Scientist: The target is a dehydrogenase (DH) domain-containing protein from Gilvimarinus, possibly just one domain of it: MSLPMPTEINTHAYTPNQWVESHPASAFFAIQASYFPGVSAVLDVATKPGLNCSPSLLKSVLPSLVDCAAQLACPESLGECDISELEINHLRAWRGEPLHVIVSIEGAQHRCAVFSAQLSLAHDATEISSAQGTLSSRFSDDG

The starting nanobody, numbered sequentially, is: EVQLVESGGGLVQAGGSLRLSCVASGIDLETNYLAWYRQPPGNERDWVATIFGDNTRYADSVKGRFTVSRDNAKNTLYLQMNSLEPEDTATYYCWDLVRRIWGQGTLVTVSS

Predicted complex (target, then binder):
Amino acid sequence: MSLPMPTEINTHAYTPNQWVESHPASAFFAIQASYFPGVSAVLDVATKPGLNCSPSLLKSVLPSLVDCAAQLACPESLGECDISELEINHLRAWRGEPLHVIVSIEGAQHRCAVFSAQLSLAHDATEISSAQGTLSSRFSDDG
Amino acid sequence: EVQLVESGGGLVQAGGSLRLSCVASGIDLETNYLAWYRQPPGNERDWVATIFGDNTRYADSVKGRFTVSRDNAKNTLYLQMNSLEPEDTATYYCWDLVRRIWGQGTLVTVSS
């Protein structure tokens, strides 16, 4: 299942924050977002009230936050895209405190873009995890 | 070459108001994700507010008393602080979320 990129031209059904609510990460998190395709995306993230998750479970869903931000940051030239490679480095324990998640596009080529991500505690800007990866166009030419 | 410079701090009595400024250079605030943090004397840094796109978020301790705004033409972020309490005494910092750059800080002292 692909998530549409928010654009004004496509008569989108969602504002950026409404689009984010459709992303699987919103099962665990209340997310507000801002972004520039091909450049960056920022998420302001809080766990939803009443969420009872172990630290191990919460850590296992961090890739979904990176995916959400990366989809928003994806260059328009790629169209719909997926993460084809992702490495996450956990630097500090996270107990579900609110986060800022930032994805930055580091470079783009024909059908892919390389990105980096930083996940930081909103409270004091302490970095808890970093990531890097590749976004790849979902639709390819068969030529 | 990216710099954030805070100003507007000073001594104010409890119940008073103060407006802080963060002037950015080397970046365009229009595409900017910024936050205000503060560090009380002898304590850890604490989040105050974040502005990103059309979104603003505030720490519970300042909700209803503090307002973030910006002036893109002046490349300046503001923090309007009303109903100040002695617990608001801190050095206030501007933070660039993407570039992870702090300003030098501006000291706010709220006397009782």

Colleague: All structures and binding outcomes here are computed rather than measured.

Scientist: What does F52L, in the nanobody's CDR2, do?

Colleague: Predicted affinity is lower than for the starting design, which remains the incumbent. F52 lies against target Q32, A33, S34 and D44. A smaller leucine may cover that patch less well, but the mutant has no reliable pose to confirm it.

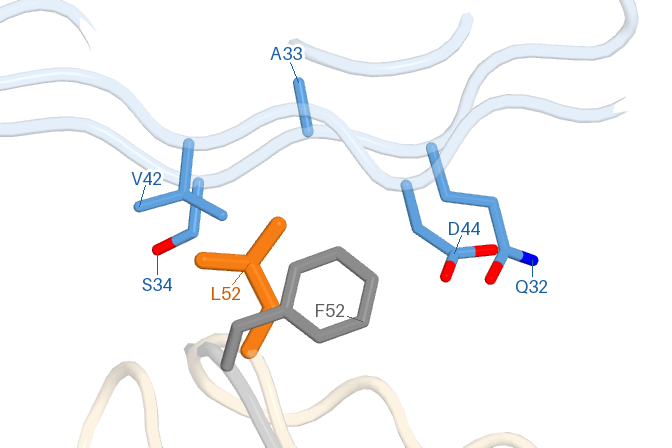
F52L beside target Q32, A33, S34 and D44, with the old side chain gray, the new one orange and target residues blue. Here and below, any dashes link polar atoms that lie close in one sampled model; some don't hold up in repeat predictions, and the text doesn't count them.

Scientist: How about Y33D in CDR1 with L97V in CDR3?

Colleague: Computed binding goes down sharply. Y33 rests on target S34, S40 and V42 and hydrogen-bonds to S40, while L97 touches target H100 and I102. Both replacements shorten the side chain, and aspartate adds a charge. The new contacts are uncertain, and either could be responsible.

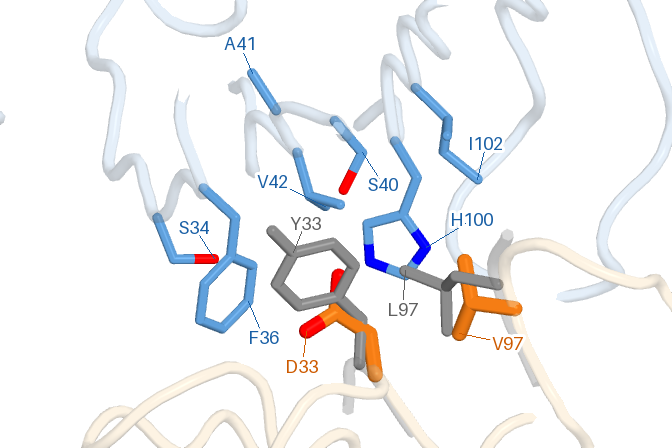
Y33D and L97V with target S34, S40, V42, H100 and I102.

Scientist: And T31S with Y33M, both in CDR1?

Colleague: This mutant scores far below the incumbent, with no dependable placement. Serine lacks the methyl group of T31, which sits against target F36. Methionine is hydrophobic but has neither tyrosine's ring nor its hydroxyl. The two effects can't be separated.

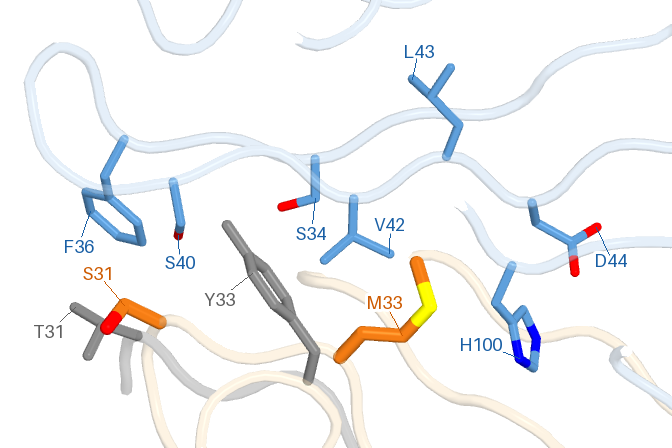
T31S and Y33M near target S34, F36, S40 and V42.

Scientist: What happens with L97N alone?

Colleague: It is predicted to bind much worse. Asparagine is close to leucine in size but polar, so I infer that the patch at target H100 and I102 prefers a hydrophobic partner. Where the asparagine would sit is unclear.

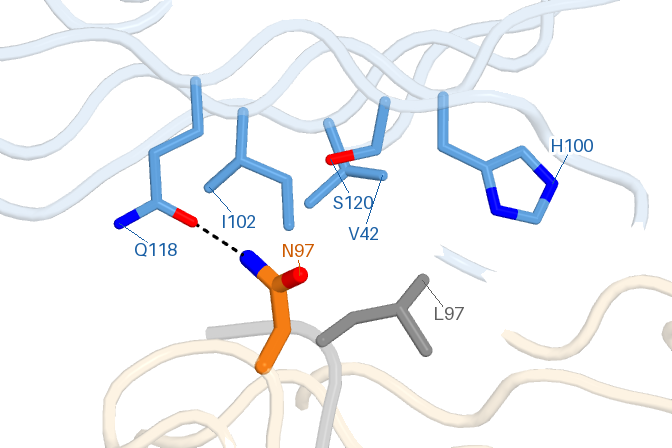
L97N with target H100, I102 and Q118.

Scientist: Suppose R57Q in CDR2 is paired with R100N in CDR3.

Colleague: Predicted affinity is much lower. Binder R57 forms a salt bridge with target D44, and binder R100 leans on target Q118. Both replacements are shorter and neutral. Losing the salt bridge is a plausible cause, though this pair doesn't isolate it or yield a trustworthy pose.

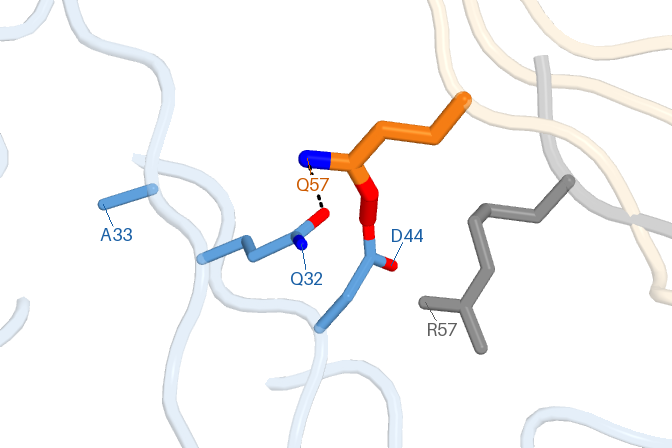
R57Q near target Q32, A33 and D44.

Scientist: What about T31S together with T50I in CDR2?

Colleague: They are predicted to diminish binding greatly. Binder T50 touches and hydrogen-bonds to target H100, and isoleucine is bulkier, with no hydroxyl to offer. The complex is uncertain, and trimming the binder's side chain beside target F36 could also contribute.

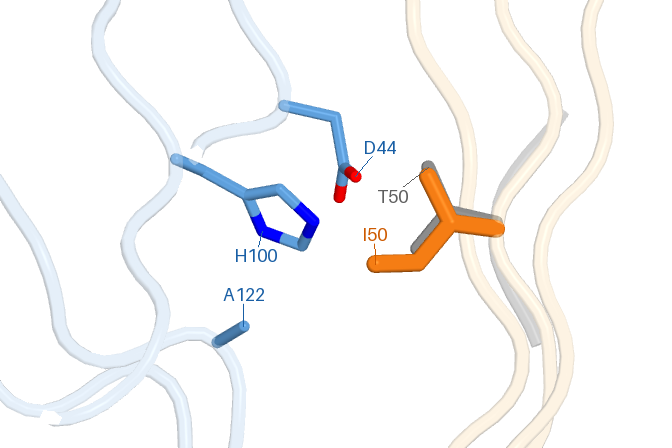
T50I among target D44, H100 and A122.

Scientist: How does R57M fare by itself?

Colleague: It scores well below the incumbent. Methionine keeps a long, flexible chain but can't form a salt bridge with target D44. No convincing pose emerges, yet the result suggests that length without arginine's charged tip is not enough.

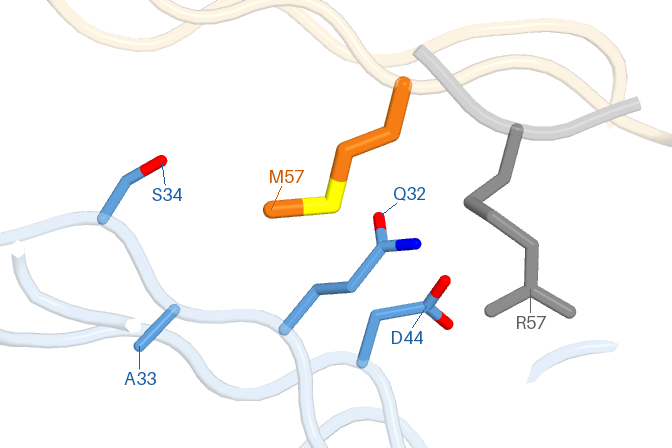
R57M with target Q32, A33, S34 and D44.

Scientist: What do Y33W and L97T do together?

Colleague: Computed binding goes down a long way, and the mutant can't be placed with confidence. Tryptophan stays aromatic but is larger and lacks the hydroxyl for target S40. Threonine offers target H100 and I102 less hydrophobic surface than leucine. Either might explain it.

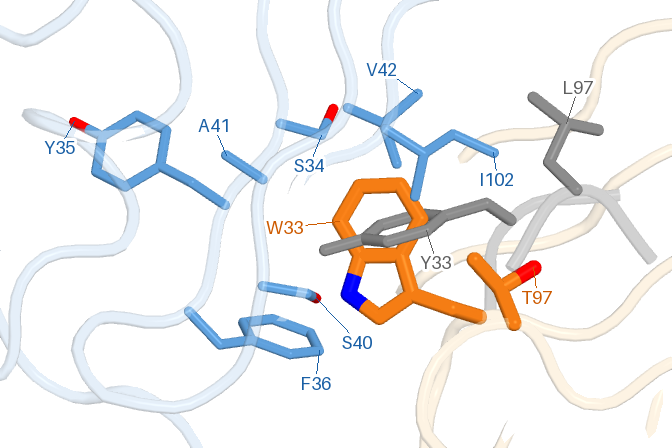
Y33W and L97T near target S34, S40, V42 and I102.

Scientist: And N55Q, in CDR2?

Colleague: That mutant is predicted to bind far worse. N55 hydrogen-bonds to target N17 and the backbone of target A33. Glutamine carries the same amide one carbon farther out, perhaps too far to fit, though its own contacts are unresolved.

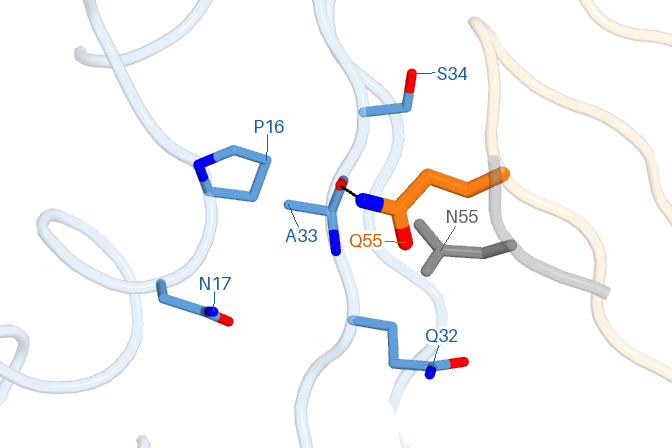
N55Q beside target N17, Q32 and A33.

Scientist: What if F52L is combined with V98L in CDR3?

Colleague: Predicted affinity is much higher, and this becomes the incumbent. Binder V98 only grazes target I102 and S104, whereas the longer L98 reaches target S40. Binder L52 settles on target A33, V42 and D44. Binder Y33 adds a contact with target Y35, and binder T50 one with target D44. Meanwhile, binder N55 loses its bond to target A33, and binder L97 leaves target I102.

Since F52L alone scores below the start, V98L makes the difference here, possibly by helping the loops seat together. Whether it needs L52 is unknown.

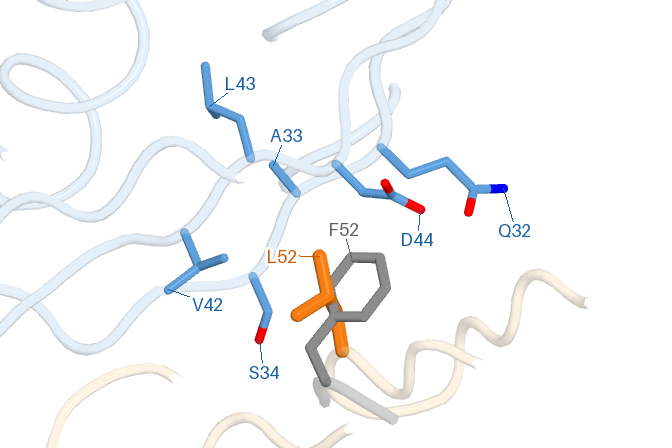
F52L with target A33, S34, V42 and D44.

Scientist: Carrying both forward, what about Y33I with G53S in CDR2?

Colleague: The pair scores far below the new incumbent and gives no reliable pose. Binder Y33 now spans target S34, Y35, F36, S40, A41 and V42, hydrogen-bonding to both side chain and backbone of S40. Isoleucine is unlikely to match that. Serine might also crowd the loop, where binder G53 just brushes target S34.

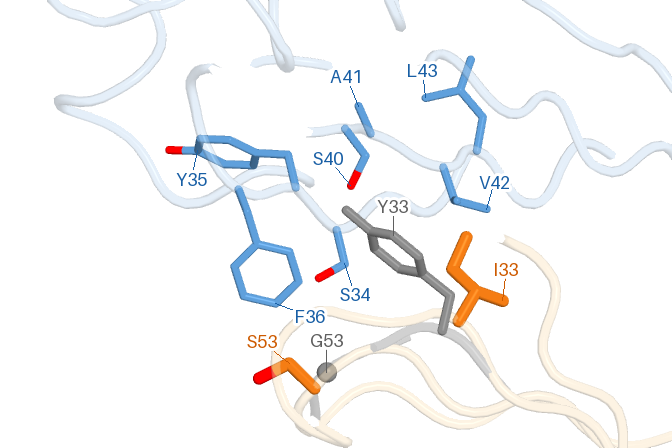
Y33I and G53S near target S34, Y35, F36, S40 and V42.

Scientist: How does R57K compare?

Colleague: It is predicted to diminish binding strongly, and its placement is uncertain. Lysine keeps the positive charge, so charge alone seems insufficient. Taken with methionine, this suggests that target D44 suits arginine's reach and its flat guanidinium group, which can donate several hydrogen bonds.

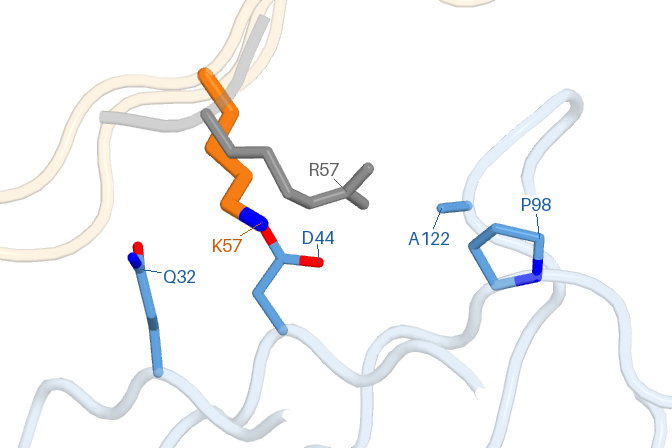
R57K beside target Q32, D44, P98 and A122.

Scientist: And T31K?

Colleague: Computed binding goes up, so this mutant takes over as the incumbent. Like threonine, K31 lies against target F36, and its longer chain may cover the ring better. Elsewhere, binder R100 gains a hydrogen bond to target S120. The contacts don't settle which matters.

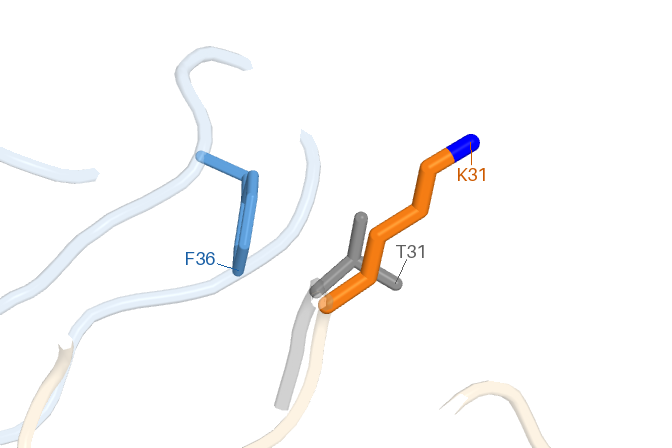
T31K next to target F36.

Scientist: With K31 kept, what do N32S in CDR1 and L52Y do?

Colleague: Predicted affinity is far lower. Binder position 32 hardly meets target F36 either way. Y52 touches target S34 and V42 and hydrogen-bonds to D44, and binder R57 gains a bond to target Q32. However, binder T50 loses target H100 altogether, and binder W47 stops resting on target A122. The larger ring may shift the binder, though N32S could contribute.

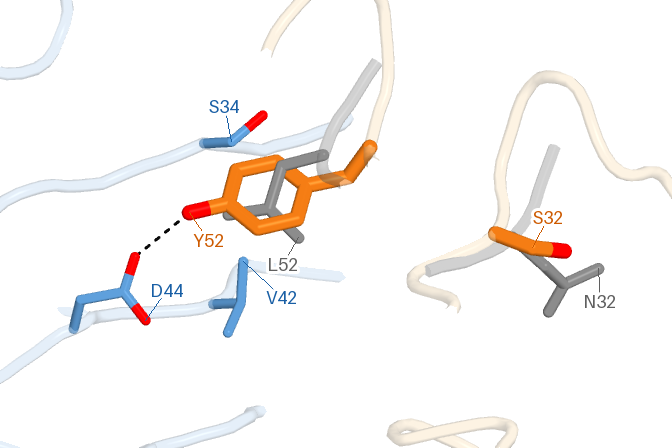
L52Y and N32S with target S34, V42 and D44.

Scientist: What about L52F with G53T?

Colleague: This mutant is predicted to bind much worse, with no clear pose. Phenylalanine replaces the leucine on target A33, V42 and D44, while threonine puts a branched side chain where glycine has none, near target S34. Crowding is plausible, but phenylalanine is tolerated in the starting design and can't be singled out.

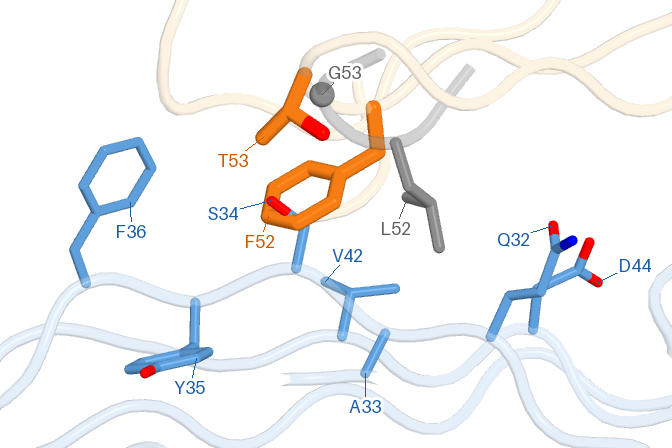
L52F and G53T near target A33, S34, V42 and D44.

Scientist: And L52Y with T56I, also in CDR2?

Colleague: Computed binding goes down steeply. Neither T56 nor I56 keeps a steady hold on the target. Y52 retains leucine's contacts, hydrogen-bonds to target D44 and, through its backbone, to target S34. Binder R100 gains a salt bridge to target E127 but loses its bonds to target S120 and the A125 backbone. Binder T50 again loses its bond to target H100. Both Y52 mutants share that loss, hinting that tyrosine's new bonds come at a cost, though it is never tested alone.

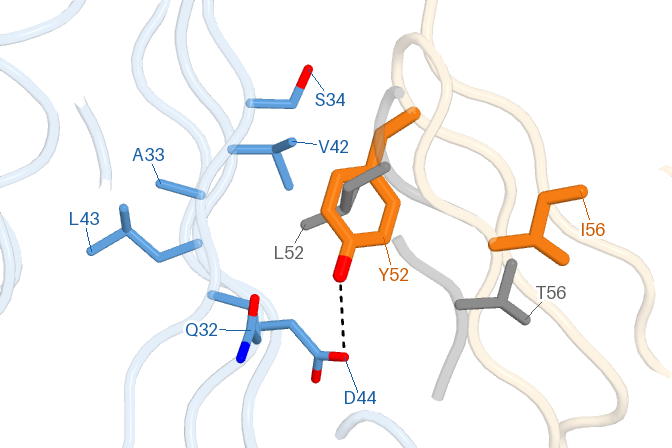
L52Y and T56I with target A33, S34, V42 and D44.

Scientist: Which design comes out best overall?

Colleague: The one carrying T31K, F52L and V98L, which has a confidently modelled interface and is predicted to bind far better than the start: EVQLVESGGGLVQAGGSLRLSCVASGIDLEKNYLAWYRQPPGNERDWVATILGDNTRYADSVKGRFTVSRDNAKNTLYLQMNSLEPEDTATYYCWDLLRRIWGQGTLVTVSS

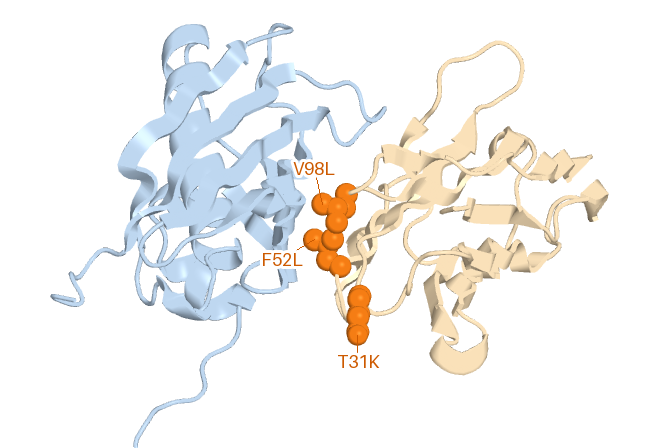
The whole final complex, with the target pale blue, the binder pale orange and T31K, F52L and V98L as orange spheres.

Scientist: So what does this target want from a binder?

Colleague: The predictions favor arginine at binder position 57 for target D44, a hydrophobic leucine at 97 for target H100, and asparagine over glutamine at 55. They also favor lysine at 31 against target F36, and leucines at 52 and 98 together, reaching target V42 and S40 respectively.

Binder Y33 across target S34 to V42, T50 bonded to target H100, and R100 at target Q118 and S120 look worth keeping, though they are only replaced in pairs. The binder's framework Y37, W47 and W102, with CDR3 W95, hold the target's A122 to A125 loop, but are untested.

The predictions argue against neutral residues or lysine at binder position 57, polar residues at 97, and F52L alone. More tentatively, avoid side chains at 53, and tyrosine at 52, where extra hydrogen bonds coincide with lost contacts elsewhere.